The target is a B box-type domain-containing protein from Pyrodictiaceae, possibly one domain of it: MPKKKKLRLEMLKKSKSLCRVCGMPADYKCKMCGFYFCKQHIGSDKICILCSEALCRLCGKYYAISNCPVCGRIVCDQCSVQITPVVRVCKECYNRLEKPSAWPPQELVRKSSEYRLKLGKLVIELIRQRS

The starting binder is an antibody Fv: VH: QVQLRESGPGLVKPSQTLSLTCTVSGDSINKGGSFWNWIRQRPGRGLEWIGYIYYFGVTNYNPSLRSRIAISLETAKNQLSLRLSSVSAADTAIYYCARGQNLQGGFGQTDAIDFWGQGTLVTVSS VL: DIQMTQSPSSLSASVGDRVTITCRASHNIYRYLNWYQQKPGKAPKLLIYAASNLQSGVPSRFSGSGSRTDFTLTISSLQPEDFAAYYCQQAKSLLFTFGQGTRLEIK

This is the structural model for those sequences.
């Protein structure tokens, strides 16, 4: 049996992957996580719906690193401005806000802390599930 | 527990400005993470999003209405307002104010409109 | 610029029927899709957010599915209080759009 035909058969066996979301046969590989998905659970941009939930809501290109405390949307480093060590605001909100002299107000500090706690809990749960 | 109530004149003449107020109770408009919407519904028709406003006055408007819309906050009264200029009969509708939030479930997150006011009918007529 | 198209525009069904309403987006909206119920003379009410998450207080007979462009709202066993208008709404864009609505009527 030629080496190319054997390798092709081995690749076909590997392509019998199941969709990470629904368990149906999966032919598409997510370029971000590397897992396989059916046509219903991956976009034409080759980003699966699971990874898409973590993408920056403004650019759709990079993983989000925080929630904007003004609008609540998840944003990446490129689409946000760090105001203080705790407060990071998306560029849509930052560029369009009128900023009083007492910026940022305590409500945004509180909201930023709230979002960081939620993200930390999610990361811990994801780490536990992998081990 | 969160309640929103629209108020304003029920009758507006053509070419005038439609002006509505929404009073919020059980929640504060003076905080982050929420965005406050106006939505309308012409008689017998579907829902049409007008726009929303975040804390500190950041707005997004329906492009088809953008030149005529102004949404603002009055934080001291826990109120938001809608002004729609140069009205015509096509602006006759029930107008709703509504709270939006970023909701996170066990699978996915999104912006959603989770509490709605009762609506107020505005008729544009001579 | 994201257009939302619901199907059917109206349907008649009997109590106990399984009902399916579809919503199609003009662009990939991933799972940024919400469903609302509006009973006659009442304000809309959030049913489902992010395609498949039931809002608090919504009966389990309601379910949502789909991703990208094609979405479905299903009522597994229709009850008398479920006769209403149903709207999908995309939240992928900062500028929201609703579907045109589906009226569910008693047969």
């Amino acid at each position: 049996m030629p080496k190319k035909k054997k390798l092709r058969l081995e690749m076909l066996k590997k392509s019998k992957s199941l969709c990470r979301v629904c368990g149906m046969p999966a032919d598409y590989k997510c370029k971000m996580c590397g897992f396989y998905f059916c046509k219903q659970h991956i976009g034409s941009d080759k980003i699966c719906i699971l990874c898409s939930e973590a993408l920056c809501r403004l650019c759709g290109k990079y993983y989000a690193i925080s929630n904007c405390p003004v609008c609540g949307r998840i944003v990446c480093d490129q689409c946000s401005v760090q105001i203080t060590p705790v407060v990071r605001v998306c560029k849509e909100c930052y560029n369009r806000l009128e900023k009083p002299s007492a910026w940022p107000p305590q409500e945004l500090v509180r909201k930023s802390s709230e979002y960081r706690l939620k993200l930390g809990k999610l990361v811990i749960e994801l780490i536990r599930q992998r081990s | 527990q969160v309640q929103l109530r629209e108020s304003g004149p029920g009758l507006v003449k053509p070419s005038q400005t439609l002006s509505l107020t929404c009073t919020v109770s059980g929640d504060s408009i003076n905080k982050g993470g929420s965005f406050w919407n106006w939505i309308r519904q012409r008689p017998g028709r579907g829902l049409e999003w007008i726009g929303y406003i975040y804390y500190f006055g950041v707005t997004n408007y329906n492009p088809s209405l953008r030149s005529r819309i102004a949404i603002s906050l009055e934080t001291a009264k826990n109120q938001l307002s809608l002004r729609l200029s140069s009205v015509s009969a096509a602006d006759t509708a029930i107008y709703y104010c509504a709270r939006g939030q970023n909701l996170q479930g066990g699978f996915g997150q999104t912006d959603a409109i989770d509490f709605w006011g009762q609506g107020t009918l505005v008729t544009v007529s001579s | 610029d994201i257009q939302m198209t619901q199907s059917p525009s109206s349907l008649s069904a009997s109590v106990g029927d399984r009902v399916t309403i579809t919503c199609r987006a003009s662009h990939n909206i991933y799972r940024y899709l919400n469903w609302y119920q509006q009973k006659p003379g009442k304000a809309p009410k959030l049913l489902i957010y992010a395609a498949s998450n039931l809002q608090s207080g919504v009966p389990s007979r309601f379910s949502g599915s789909g991703s990208r462009t094609d979405f479905t709202l299903t009522i597994s066993s229709l009850q008398p209080e479920d006769f209403a208008a149903y709207y999908c709404q995309q939240a992928k864009s900062l500028l929201f759009t609703f579907g045109q609505g589906t009226r569910l009527e008693i047969k």

Binder residues carry the prefix HC (heavy chain) or LC (light chain), and residues without a prefix belong to the target. Numbering runs sequentially along each chain.

The site includes a hydrophobic patch around Val70, Leu97 and Leu108, which CDR-H2 covers while hydrogen bonding to Arg73 and Arg96. In CDR-H3, HC Asp111 forms salt bridges with Arg57 and Arg73, while CDR-L1 meets Asp45, Ser52 and Glu53. All structures here, and all judgments of whether binding rises, falls or holds, are computed rather than measured. Each candidate is made from, and compared with, the best design so far, called the baseline.

Problem 1. Does HC F56L + HC N102D compromise recognition of the target?

Solution. No, predicted recognition improves, and this becomes the baseline. In CDR-H2, HC Phe56 lies against Leu97, Trp103, Pro105 and Leu108, whereas the smaller leucine keeps only Leu97. In CDR-H3, HC Asn102 touches Gly72, but the aspartate finds no lasting partner.

The binder also shifts. CDR-H1 loses contacts with Glu107 and Pro69, while HC Tyr55 gains a hydrogen bond to the Pro69 backbone and packing against Val70. The new seating may outweigh the lost contacts, though neither mutation can be credited alone.

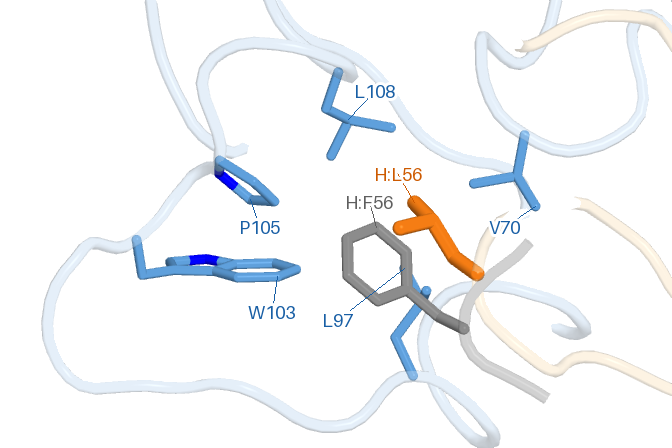
HC F56L beside Leu97, Trp103 and Leu108, with the old side chain gray, the new one orange and target residues blue. The close-ups each come from a single predicted structure, whose polar contacts are dashed; some don't hold up in repeat predictions, and the text doesn't count them.

Problem 2. Does the HC V58W + HC G108K candidate bind more tightly than the baseline?

Solution. No; binding is predicted to be weaker. HC Val58 in CDR-H2 fits against Val70, Cys93, Arg96 and Leu97. Tryptophan reaches Leu108 but gives up Cys93 and Arg96, and neighboring contacts disappear, including the hydrogen bond from HC Tyr54 to Arg73. The bulky ring may unsettle the loop. A new salt bridge from HC Lys108 in CDR-H3 to Glu53 does not rescue the pair.

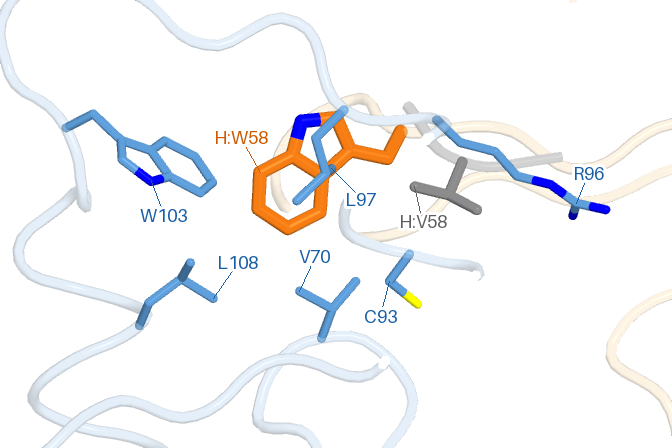
HC V58W among Val70, Cys93, Arg96, Leu97 and Leu108.

Problem 3. Does HC L56R + LC R31W reduce how well the binder holds onto the target?

Solution. Yes, the predicted hold is greatly reduced. The candidate cannot be placed reliably on the target, so only the old contacts offer clues. Arginine would put a charge where HC Leu56 meets the hydrophobic Leu97, and tryptophan cannot make the salt bridge that joins LC Arg31 in CDR-L1 to Glu53.

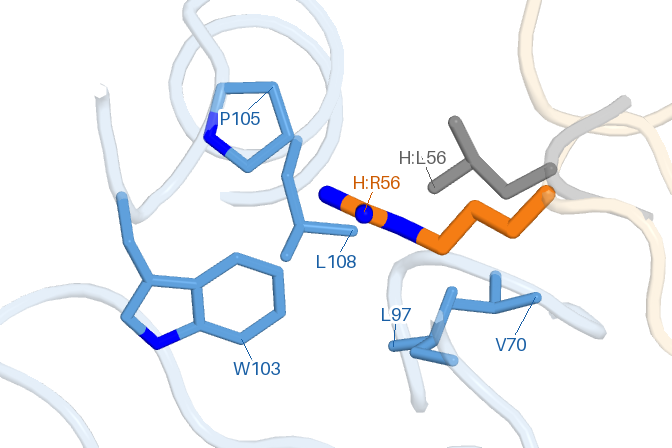
HC L56R, overlaid on the baseline pose, near Val70, Leu97 and Leu108.

Problem 4. Good or bad for binding: HC Y55H + HC T59V?

Solution. Bad, according to the prediction. HC Tyr55 rests against Pro69, Val70 and Glu107 and hydrogen bonds to the Pro69 backbone, while the shorter histidine retains only Val70. Further along CDR-H2, HC Val59 preserves threonine's hydrogen bond to Arg96, which uses the binder's backbone. Lost reach at HC position 55 therefore seems the likelier cause.

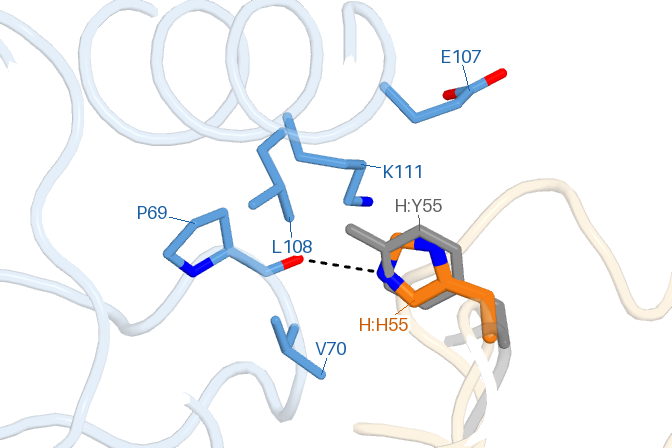
HC Y55H beside Pro69, Val70 and Glu107.

Problem 5. Does HC G32R + HC Y55M weaken or strengthen the binder's grip?

Solution. It weakens the modelled grip sharply, and no dependable arrangement emerges. In the baseline, the backbone of HC Gly32 in CDR-H1 hydrogen bonds to Lys111, so arginine could bring like charges together. Methionine, meanwhile, lacks the ring and hydrogen bond donor that HC Tyr55 presents near Pro69.

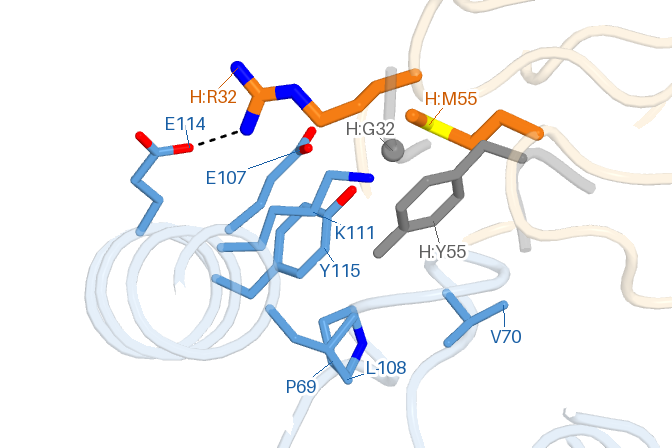
HC G32R + HC Y55M with Pro69, Val70, Glu107 and Lys111.

Problem 6. Does HC V58F + HC F107Q compromise recognition of the target?

Solution. Yes, predicted recognition is severely compromised, leaving the binder's position uncertain. Phenylalanine may crowd the space that HC Val58 occupies by Cys93 and Arg96. In CDR-H3, HC Phe107 contacts Ala64, Ser66, Ile74, Leu119 and Leu122, a mostly nonpolar surface that glutamine probably suits less well.

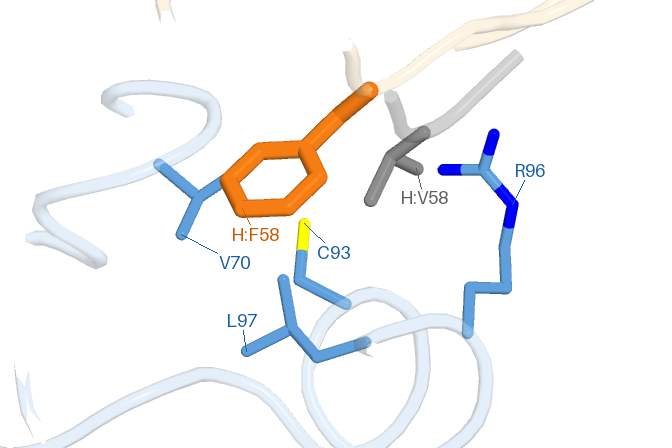
HC V58F among Val70, Cys93, Arg96 and Leu97.

Problem 7. Does the HC G33V + HC Y55H candidate bind more tightly than the baseline?

Solution. No; computed binding is far weaker, with no trustworthy structure. Histidine again replaces the tyrosine that bonds to Pro69. HC Gly33 only grazes Lys111, but valine could crowd CDR-H1 or restrict its backbone. The milder loss in Problem 4 suggests that HC G33V adds harm, although the accompanying mutations differ.

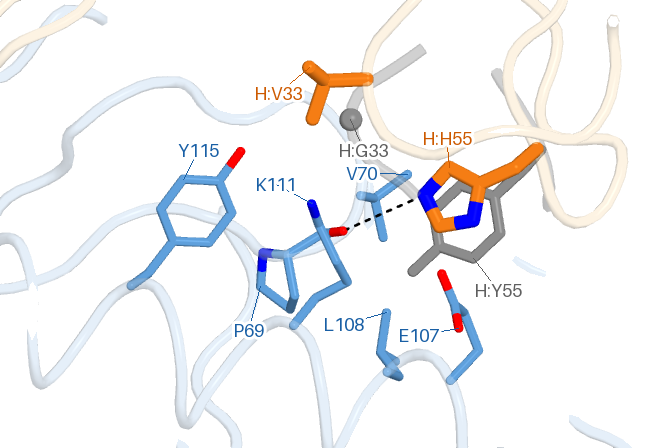
HC G33V + HC Y55H near Pro69, Val70, Lys111 and Tyr115.

Problem 8. Does HC L56F + LC L94R loosen the binder's hold on the target?

Solution. Yes, the expected hold is much looser, and the new contacts cannot be established. LC Leu94 in CDR-L3 lies against Arg73, where another arginine risks repulsion. The other mutation restores the starting phenylalanine beside Leu97. Since that ring was accommodated before, suspicion leans toward the added charge.

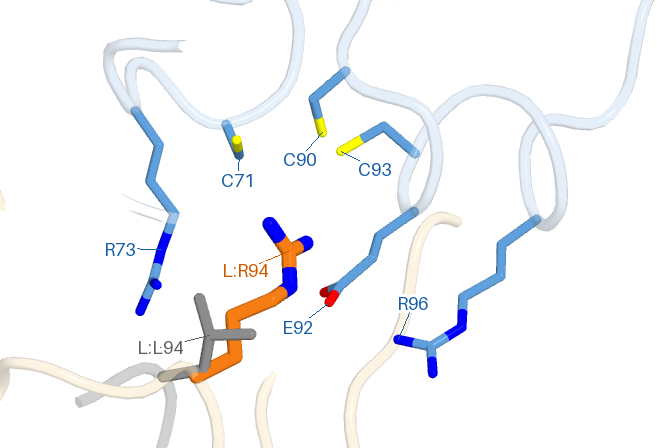
LC L94R near Arg73, Glu92 and Arg96.

Problem 9. Good or bad for binding: HC Y55W + HC G105T?

Solution. Good, by prediction, and both mutations enter the baseline. HC Trp55 keeps tyrosine's hydrogen bond to the Pro69 backbone, adds one to the Val70 backbone, and spreads against Glu107, Leu108 and Lys111. A broad ring with a donor appears to suit this spot.

In CDR-H3, HC Thr105 merely brushes Glu53, as glycine did Lys118. Elsewhere, HC Asp102 gains a hydrogen bond to Tyr115 and HC Gln109 one to Arg57, while some packing against Leu97, Cys93 and Ala64 fades. The contacts point toward tryptophan, but its effect is not isolated.

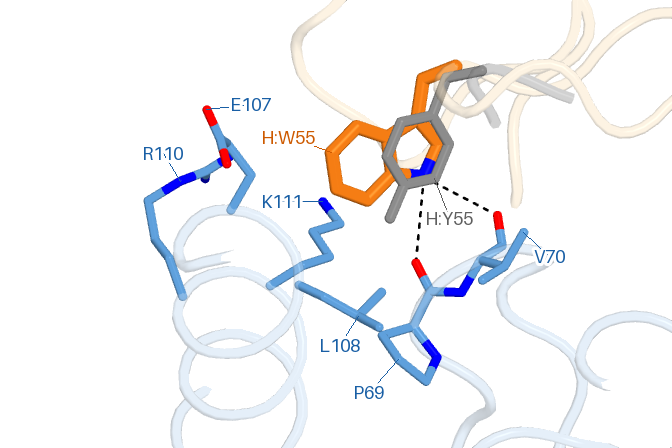
HC Y55W with Pro69, Val70, Glu107, Leu108 and Lys111.

Problem 10. Does HC N60L + LC R31Y weaken or strengthen the grip?

Solution. It greatly weakens the predicted grip, and the complex has no reliable geometry. Leucine's side chain cannot reproduce the hydrogen bond from HC Asn60 in CDR-H2 to Arg96. Tyrosine removes the charge that pairs LC Arg31 with Glu53. Either loss, or the bulk of the new ring, could matter.

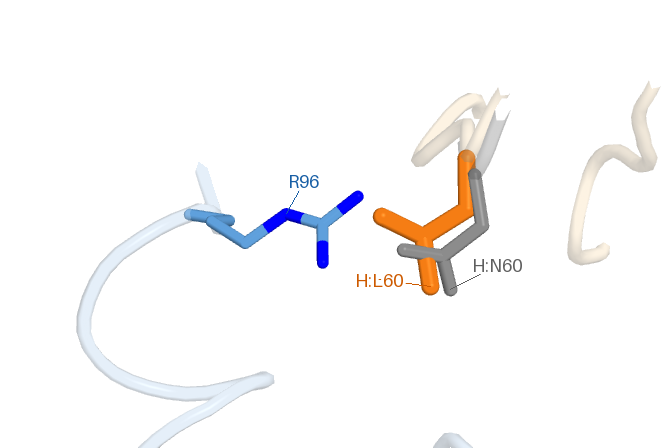
HC N60L, overlaid on the baseline pose, beside Arg96.

Problem 11. Does HC L56R + HC T59F compromise recognition of the target?

Solution. Yes, computed recognition suffers badly, with no convincing placement. HC Leu56 now sits only lightly against Val70, Leu97 and Leu108, but these remain unpromising neighbors for a charge, and both candidates with arginine here fare very poorly. HC Thr59 bonds to Arg96 through its backbone, so that contact does not reveal what phenylalanine contributes.

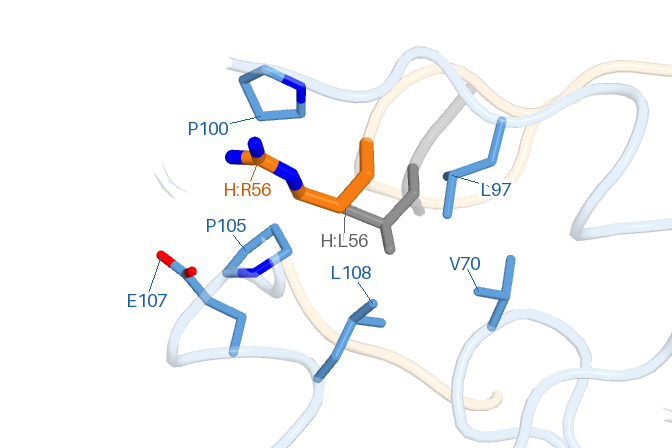
HC L56R near Val70, Leu97, Glu107 and Leu108.

Problem 12. Does the LC R31S + LC Y32Q candidate bind more tightly than the baseline?

Solution. No; modelled binding is weaker. LC Ser31 loses arginine's salt bridge to Glu53 and makes no consistent contact in its place. LC Tyr32 leans against Arg57, which glutamine scarcely reaches. Both CDR-L1 replacements may be too small to engage their partners.

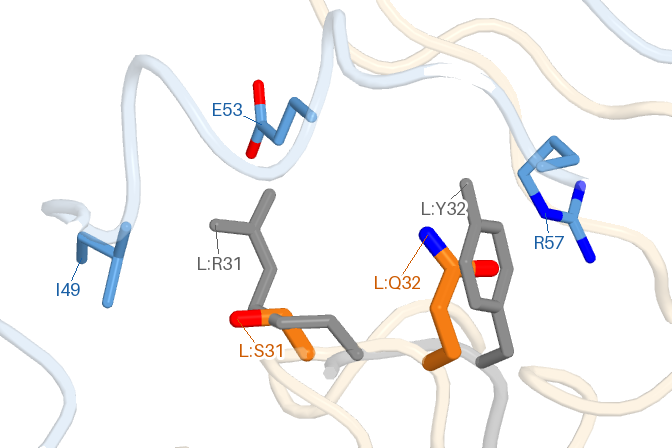
LC R31S + LC Y32Q with Ile49, Glu53 and Arg57.

Problem 13. Does HC G32L + HC D102N reduce how well the binder holds on?

Solution. No, the predicted hold becomes firmer, and this is the new baseline. Where HC Gly32 only skims Lys111, leucine settles against Lys111, Glu114 and Tyr115, plausibly using their carbon chains and aromatic ring. HC position 102 returns to asparagine, trading the Tyr115 hydrogen bond for faint contact with Arg57 and Gly72.

The HC Asn30 backbone also gains a hydrogen bond to Lys111, and HC Leu56 regains Leu97. Added packing may explain the gain, though the two mutations are tested only together.

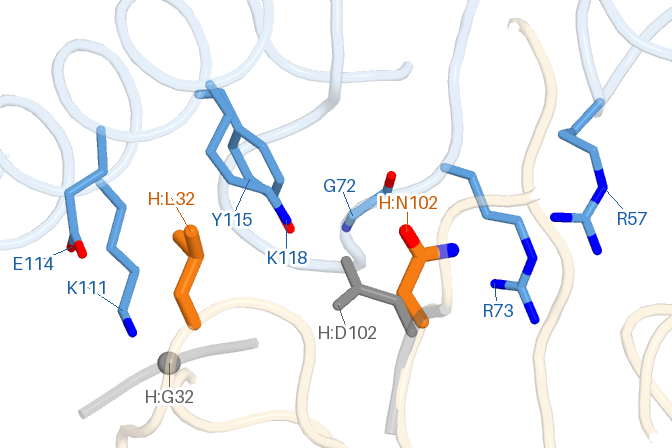
HC G32L + HC D102N with Arg57, Gly72, Lys111, Glu114 and Tyr115.

Problem 14. Good or bad for binding: HC G106I + LC R31N?

Solution. Good, as computed, and both mutations are kept. In this baseline, LC Arg31 has lost its salt bridge and hardly meets Ile49 or Glu53. Asparagine both packs against Glu53 and hydrogen bonds to it, suggesting that a well-placed neutral donor is enough.

In CDR-H3, HC Ile106 exchanges glycine's glancing contact with Leu122 for one with Glu53. Around it, HC Thr105 gains a hydrogen bond to Glu53 and HC Phe107 leaves Leu126 and picks up Leu50, so isoleucine might help by reshaping the loop. The two contributions cannot be separated.

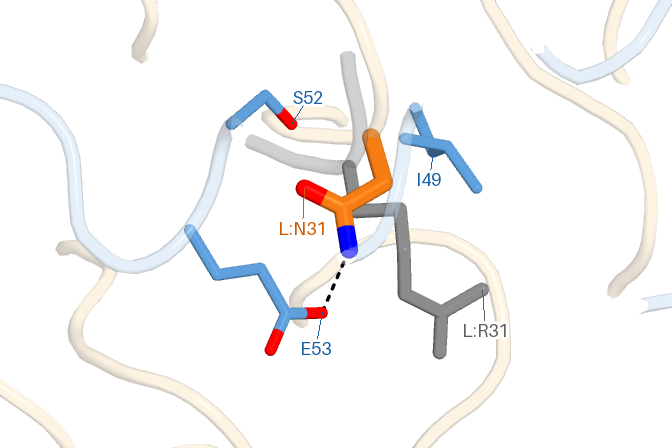
LC R31N beside Ile49, Ser52 and Glu53.

This last candidate is the best overall, with a confidently modelled interface and far better predicted binding than the start. It carries HC G32L + HC Y55W + HC F56L + HC G105T + HC G106I + LC R31N.

Its sequence is: VH: QVQLRESGPGLVKPSQTLSLTCTVSGDSINKLGSFWNWIRQRPGRGLEWIGYIYWLGVTNYNPSLRSRIAISLETAKNQLSLRLSSVSAADTAIYYCARGQNLQTIFGQTDAIDFWGQGTLVTVSS VL: DIQMTQSPSSLSASVGDRVTITCRASHNIYNYLNWYQQKPGKAPKLLIYAASNLQSGVPSRFSGSGSRTDFTLTISSLQPEDFAAYYCQQAKSLLFTFGQGTRLEIK

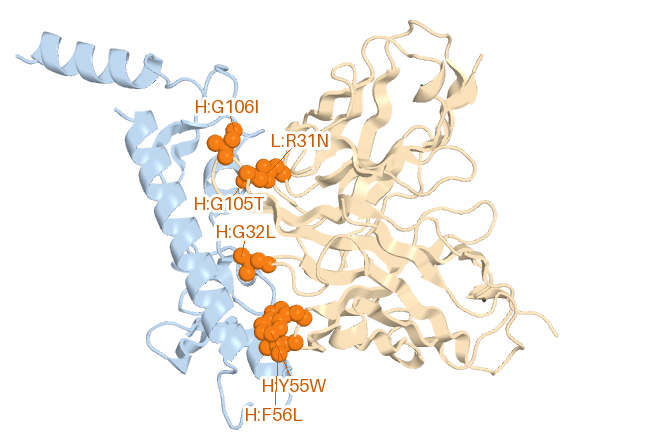
The final complex, with the target pale blue, the binder pale orange and side chains that differ from the start as orange spheres.

Against this target, the predictions favor carefully sized hydrophobic residues, with the caution that every mutation was tried in a pair. HC position 55 suits a large aromatic donor that reaches the Pro69 and Val70 backbones. HC Leu56 and HC Val58 supply modest aliphatic groups by Leu97, and HC Leu32 covers the helix at Lys111 and Tyr115.

The favored designs also keep partners for the target's arginines: HC Tyr52 and HC Tyr54 for Arg73, HC Asn60 for Arg96, LC Tyr32 for Arg57, and HC Asp111 for both Arg57 and Arg73. Glu53 is best served by donors such as LC Asn31 and HC Thr105, with the hydrophobic HC Phe107 alongside.

The predictions argue against arginine at HC positions 32 and 56 or LC position 94, aromatic rings at HC position 58 or LC position 31, histidine or methionine at HC position 55, and valine in place of HC Gly33.